Target, a HEPN domain-containing protein from Lachnospiraceae: MCDIRFFKSAYHCYDVAANLLKLYEQDELYLNDVAYNLQQCIEKTLKAFLEYRGVTVLQTHSIRKLISMSKNNGSVIIITDWIIQNQYEIETWEADTRYNFDISLELGRIRQGLEEVKSFLDINHMSDKLNPELTEEMKEKLRTKMPKNLVIHDNFEWNCYYSIFKKQLYL

Starting minibinder: SMYEEVKEDVKVLEEKIKAVGDKDLLKEFRKRSKELLAKGEKAAIDIAAYLMGMLEIVLAKEAEQAAAQ

Modelled complex:
């Protein structure tokens, strides 16, 4: 069963990262939190698409494992070349409990990461701006006509589910 | 437009339903999709929601058939 909360949580992580980067000049330690949230965004996105395919994905932070699982289980996710090429580095952005301060994070690299993660979300239609805004009447119709596990409350949920539906329909 | 997209989606899903070989499901799908399409562009969301639910049913039947082989 697909849990829409992974899609929303992934997008929230990106939004948090983007806002934290605006605070970099106040405290350089925000770069660590930006990187962490970028890794969490990618992780949660990979998990959301795997769970949509019926793959149970418990408690792994390994981007490499999630990418491999996506390829081996026919996930409809589009994984950008940047994520594939940088998967080892992205994994280091998740906090290592022993040596978080030993990671050398460069502002330019993190800015690039923010842009690349945004592109990754966009190509997977994880945005509330890609489709017309749903009216309250339309939202009510979707709530009453969808299966319980596909209840749609807003444009973001609609964009995610409709894009997955389209990808699966035309396979 | 979204209505034109869902009209094409109806045709594609119909072919998937034919492929699973469930004649009762195909008859129901043709009836319901025709009723919804007759309402025109304002029913585009209703059509999309119906198609999403129906695809879940079709995918479940495809998985059931694959497991039986």

All structures here were modeled, and every binding effect is a prediction drawn from them rather than a measurement.

The first mutant, A48S, E56K and L59A, was predicted to bind much worse than the starting baseline. It had no reliable pose. Binder A48 had packed on target W158, and binder E56 had hydrogen-bonded to target Y52 and rested on L150. A hydroxyl beside the tryptophan or the reversed charge may have been responsible, while binder L59 had little contact to lose.

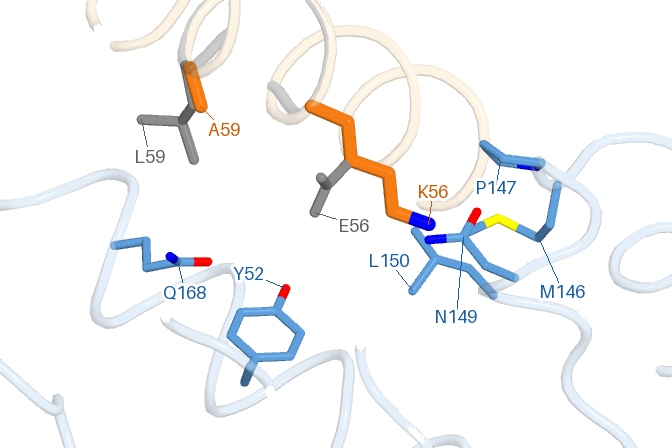
E56K and L59A laid onto the earlier pose near target Y52, L150 and Q168, with old side chains gray, new ones orange and target residues blue. Only one of the repeated predictions is pictured each time, with dashes for its possible hydrogen bonds; the text counts only contacts that most of the models share.

M2L with G53P was computed to be strongly favorable and became the baseline. Binder L2 kept methionine's contact with target W158, added Y162 and made a backbone hydrogen bond to E133. Binder G53 had only grazed target P147, whereas proline packed on M146, P147 and L150. Binder E5 also gained a hydrogen bond to target Y162, though binder M52 left W158. Both swaps plausibly improved the nonpolar fit, but their shares could not be separated.

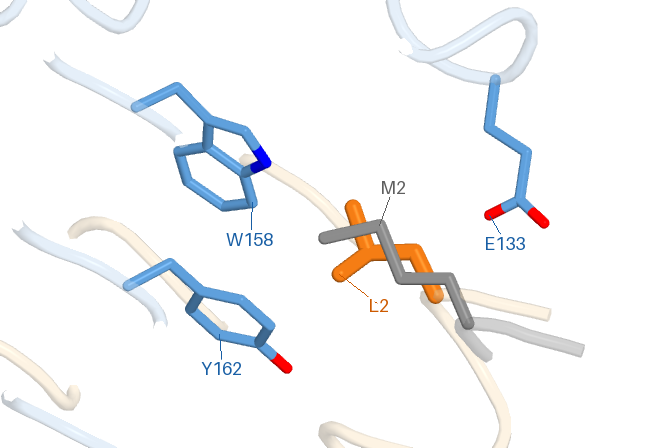
M2L beside target E133, W158 and Y162.

K42Q, I45L and A49P together were predicted to bind far worse, with no dependable pose. Binder I45 had fitted against target M138, K141, L142 and W158, while binder K42 and A49 had been peripheral. Leucine's different branching may have disturbed that fit, or proline may have distorted helix 3 at this point.

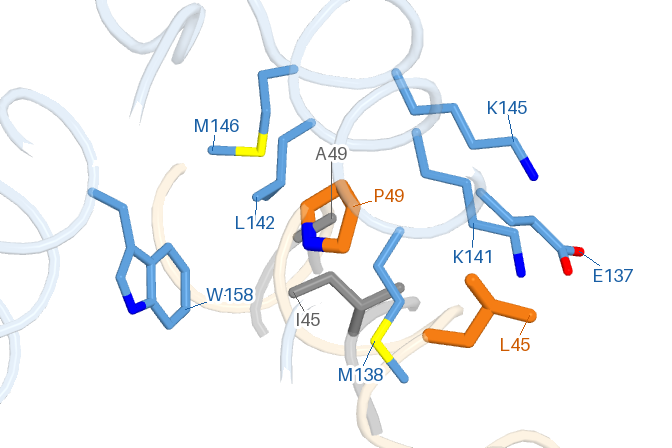
I45L and A49P laid onto the earlier pose near target M138, L142, M146 and W158.

For L2K, L13V and E56N, the computed effect was very unfavorable. The pose became uncertain. Lysine put a charge where binder L2 had covered target W158 and Y162, and valine shortened the side chain that had reached target L169. These seemed likelier causes than the swap at binder E56, which hardly met the target in this baseline.

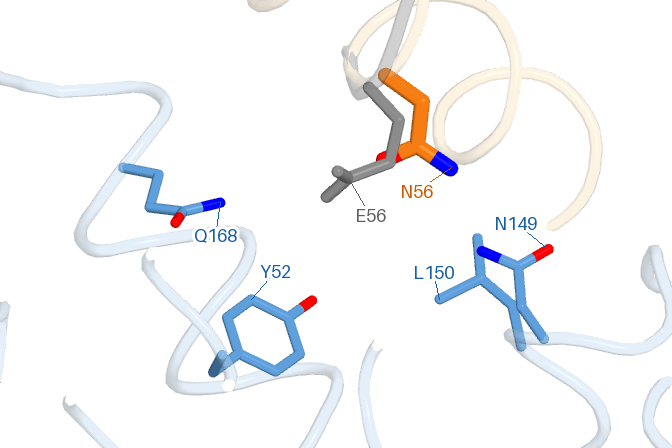
E56N laid onto the earlier pose near target Y52, L150 and Q168.

The mutant with V10A, K42E and E56Q was predicted to bind better, and all three swaps were kept. Binder E42 made a backbone hydrogen bond to target K141, which lysine had only brushed, and binder Q56 settled on target Y52. Binder D46 and A49 gained packing on target K145 and M146, respectively. Removing a positive charge near the target's lysines may have helped. Binder position 10 had no lasting contact in either form.

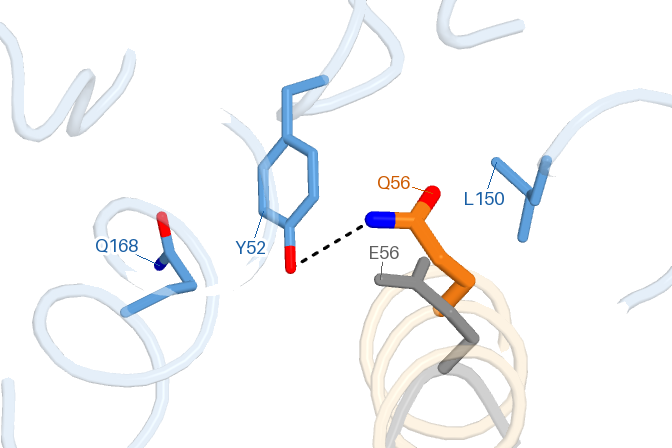
E56Q with target Y52, L150 and Q168.

Combining E5D, E42R and L55K gave much worse predicted binding and no trustworthy pose. Each swap had a possible cost. Aspartate shortened binder E5's reach to its salt bridge partner, target K166. Arginine restored a positive charge near target K141, and lysine replaced a leucine that had packed on target F165, Q168 and L169.

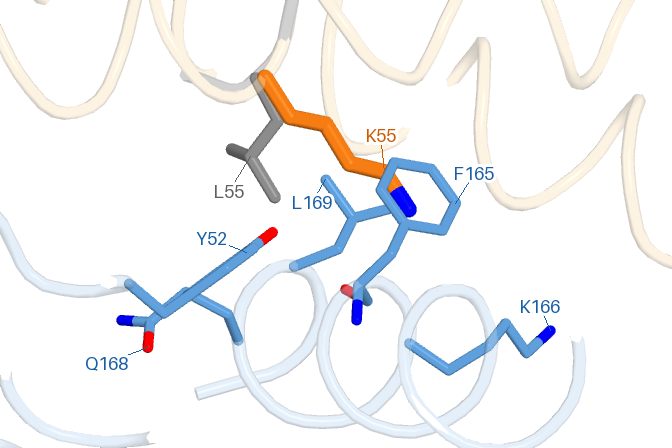
L55K laid onto the earlier pose near target F165, Q168 and L169.

I47L, A48L and L55M left predicted binding about the same, so the baseline stayed. Binder L48 reached target L142, Y162 and F165 instead of W158, and binder M55 retained F165 and L169. Binder K16 and M52 gained hydrogen bonds, but binder L2 lost target W158 and Y162, and binder D9 lost its bond to Y162. The gains and losses may have canceled. Binder position 47 stayed off the interface.

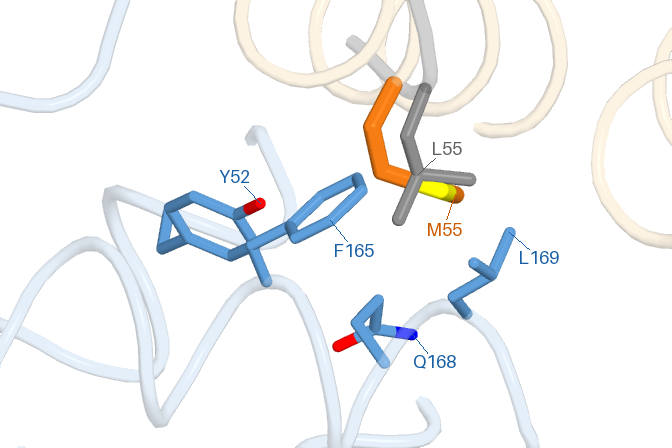
L55M with target F165, Q168 and L169.

With A43G as their partner, I47L and L55M were computed to be favorable, and this mutant became the baseline. Binder M55 packed on target F165, Q168 and L169 just as leucine had, and neither binder position 43 nor 47 held a steady contact. Binder L59 gained packing on target Y52, while binder K39 came near the like charge of target K145. The contacts did not clearly explain the gain. Comparison with the previous mutant suggested that A43G helped, that A48L had been a burden, or both.

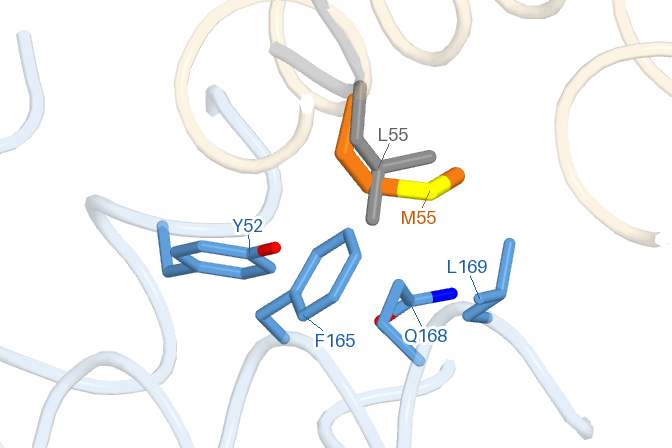
L55M, in the mutant carrying A43G, beside target F165, Q168 and L169.

A38E, A48E and Q56E were predicted to bind much worse as a set. No convincing pose emerged. Binder A38 had been away from the target, and earlier baselines had accommodated E56. Suspicion therefore fell mostly on A48E, which placed a carboxylate where a methyl group had met target W158.

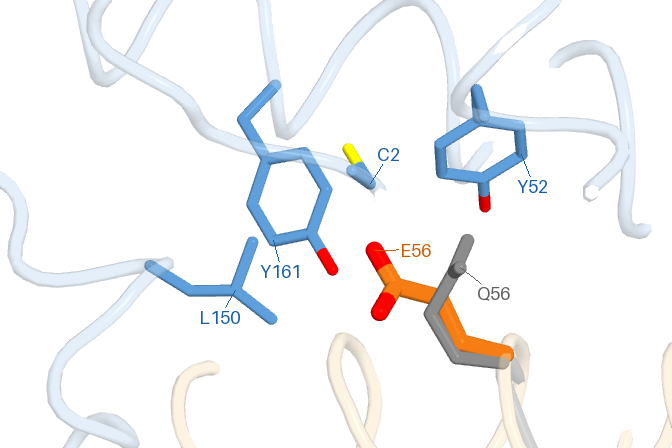
Q56E laid onto the earlier pose near target Y52, L150 and Y161.

The computed result for G43A, P53M and E62M was strongly unfavorable. Binder M53 only skimmed target K145, giving up proline's packing on M146 and P147. Binder L2 also lost target W158, and binder E42 lost its bond to target K141. The other two swaps made no steady contacts, so losing proline's compact fit was a plausible cause, though undoing A43G could have contributed.

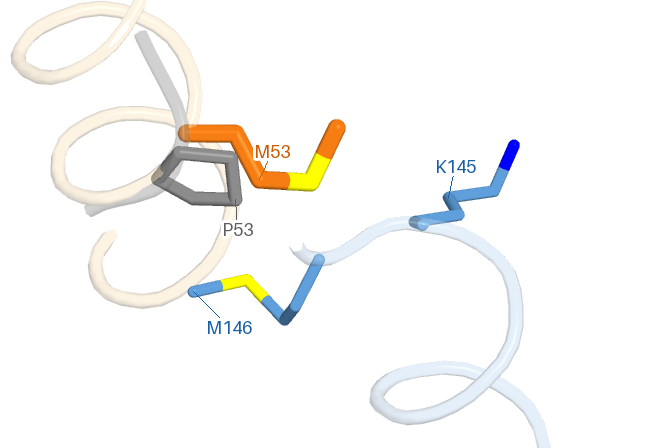
P53M near target K145 and M146, with the old binder laid onto the new pose.

L2M plus L13Q was predicted to bind far worse. The pose shifted, leaving binder M2 just grazing target M138 rather than covering W158 and Y162. Binder Q13 still packed on target L169, but binder D9 lost its contacts with target Y162 and F165. Both leucines may have helped seat helix 1.

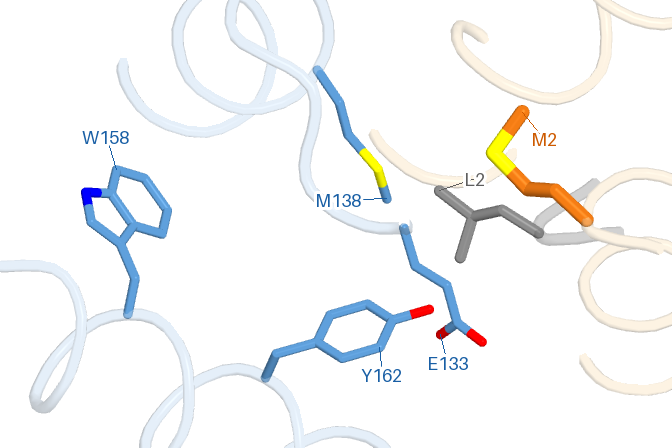
L2M with target M138, W158 and Y162.

Pairing I45G with Q56E was computed to be highly unfavorable, and the pose was unresolved. Glycine removed the whole side chain that had packed on target M138, K141, L142 and W158, and may also have loosened the helix. That seemed the larger risk, although binder Q56 had both packed on target Y52 and hydrogen-bonded to its backbone.

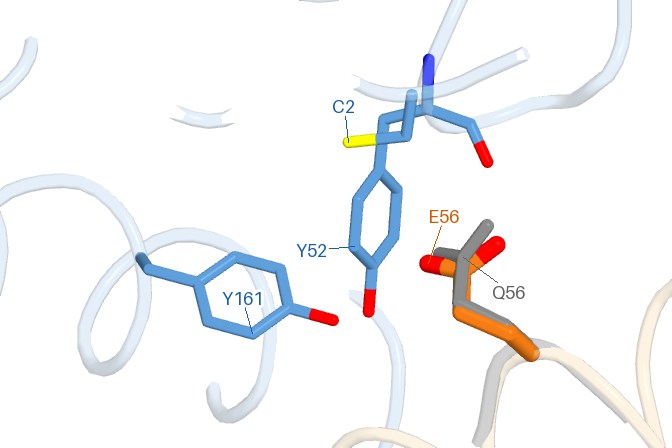
Q56E, in the mutant carrying I45G, laid onto the earlier pose near target Y52 and Y161.

The E42A, I45L and P53N mutant was predicted to bind worse. Binder L45 kept target M138, L142 and W158, but neither it nor binder A42 retained K141. Binder N53 stayed on target P147 and hydrogen-bonded to the K145 backbone, yet both it and binder A49 lost target M146. Binder L2 lost target W158 too. The new bond apparently did not repay the lost packing. Since I45L still allowed a pose here, A49P looked more suspect in their earlier combination.

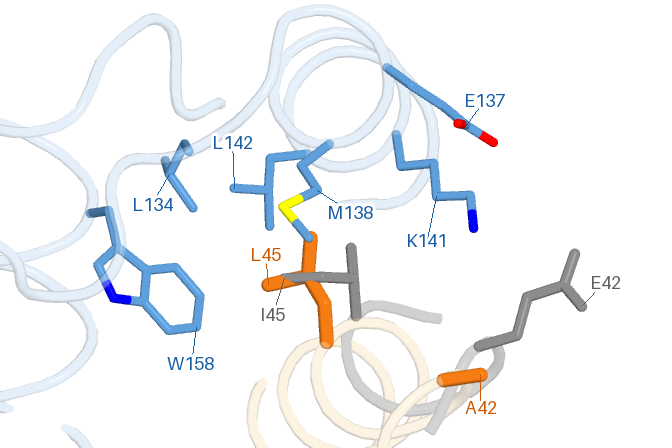
I45L and E42A near target M138, K141, L142 and W158.

Predicted binding was much worse for L13G with A49P, which yielded no credible pose. Binder L13 had packed on target L169, and binder A49 on target M146. Glycine removed a nonpolar contact, and proline removed a backbone hydrogen-bond donor within helix 3. Either could have undermined the interface.

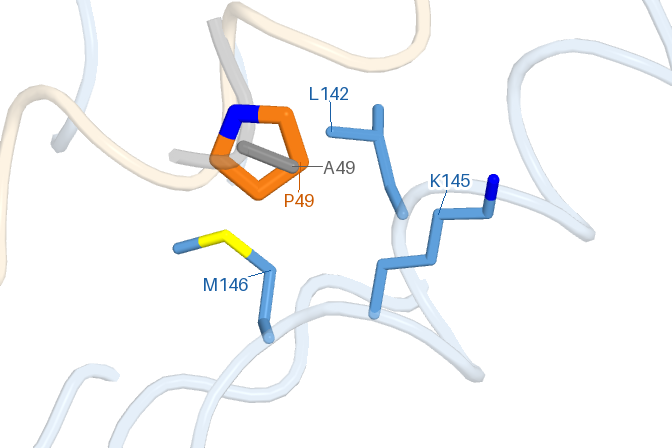
A49P laid onto the earlier pose near target L142, K145 and M146.

D9E and L51V, though chemically conservative, were computed to be very unfavorable. The binder took a different pose in which neither new residue steadily touched the target. Binder D9 had hydrogen-bonded to target Y162 and Y170, formed a salt bridge with K166 and packed on F165 and L169. Binder L51 had also packed on target F165. Side-chain length probably mattered at one or both positions.

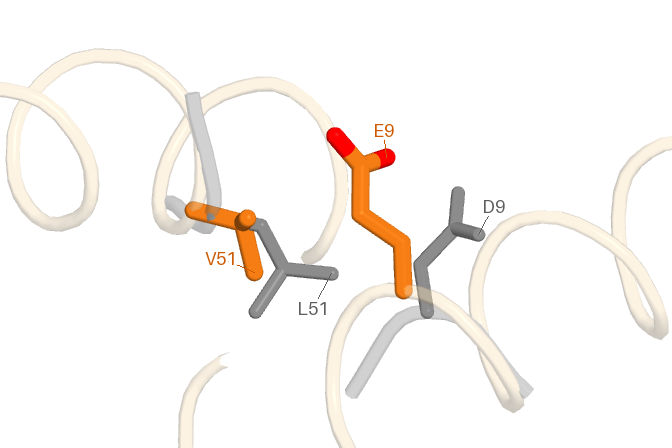
D9E and L51V with the old binder laid onto the new pose, and no target residue near enough to draw.

A mutant carrying V12E, E42D and P53F was predicted to bind far worse. Binder E12 still lay against target L169 and Y170, but brought a charge to a largely nonpolar contact. Binder D42 scarcely reached target K141, and binder F53 kept target P147 without M146. Binder L2 lost both of its aromatic partners, suggesting a poorer fit beyond the swapped sites.

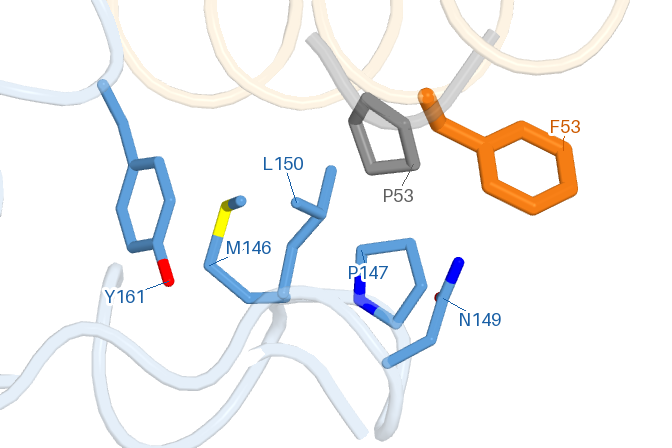
P53F near target M146, P147 and L150.

V12I, L13Q and M52Q produced a strongly unfavorable computed change, with no reliable pose. Binder M52 had nestled among target M146, W158, Y161, Y162 and F165, where a polar amide would probably be costly to bury. The other swaps altered packing on target L169, and L13Q had already appeared in a mutant with poor predicted binding, so M52Q could not be blamed alone.

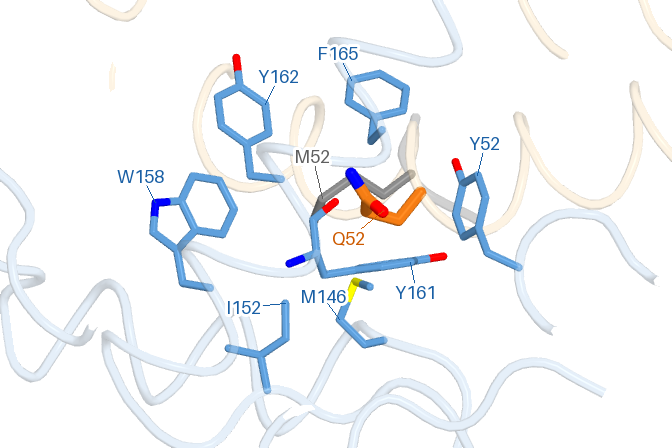
M52Q laid onto the earlier pose among target M146, W158, Y161, Y162 and F165.

The aromatic swaps E8F, P53W and L59W were predicted to bind much worse. Binder F8 gained packing on target Y170, and binder W59 traded target Y52 for R53 and V76 while keeping Q168. However, binder W53 lost target M146, and binder L2 again lost target W158 and Y162. The bulky rings may have added peripheral contact at the expense of the existing fit.

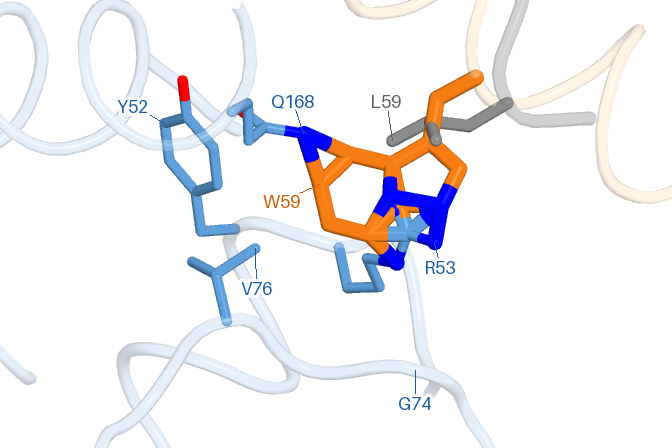
L59W with target Y52, R53, V76 and Q168.

The best design was the baseline carrying M2L, V10A, K42E, A43G, I47L, G53P, L55M and E56Q. It had a confidently modeled interface and was predicted to bind far better than the start.

Final sequence: SLYEEVKEDAKVLEEKIKAVGDKDLLKEFRKRSKELLAKGEEGAIDLAAYLMPMMQIVLAKEAEQAAAQ

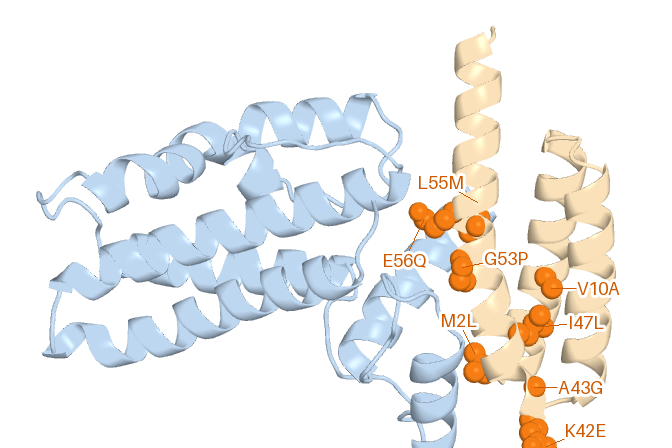
The final complex, with the target pale blue, the binder pale orange and side chains that differ from the start as orange spheres.

Although no swap was tested alone, the predictions favored a closely fitted nonpolar core on binder helix 3. Binder I45 covered target M138, L142 and W158, and binder M52 filled the space among target M146, W158, Y161, Y162 and F165. Small alanines suited binder positions 48 and 49, while binder L51 and M55 covered target F165. Compact binder P53 fitted target M146 and P147, and every mutant that replaced it lost M146 packing at that position. On helix 1, the predictions favored binder L2 against target W158 and Y162, and nonpolar binder V12 and L13 against target L169.

Around this core, they favored short, acidic binder D9 between target Y162, K166 and Y170, with binder E5 also pairing with K166. Acidic binder E42 and D46 suited the region of target K141 and K145, and neutral binder Q56 lay with L59 on target Y52. The changes to avoid, judging from these predictions, were charged or polar side chains at the nonpolar contacts, glycine in place of packing residues, proline at binder position 49 and bulky replacements for binder P53.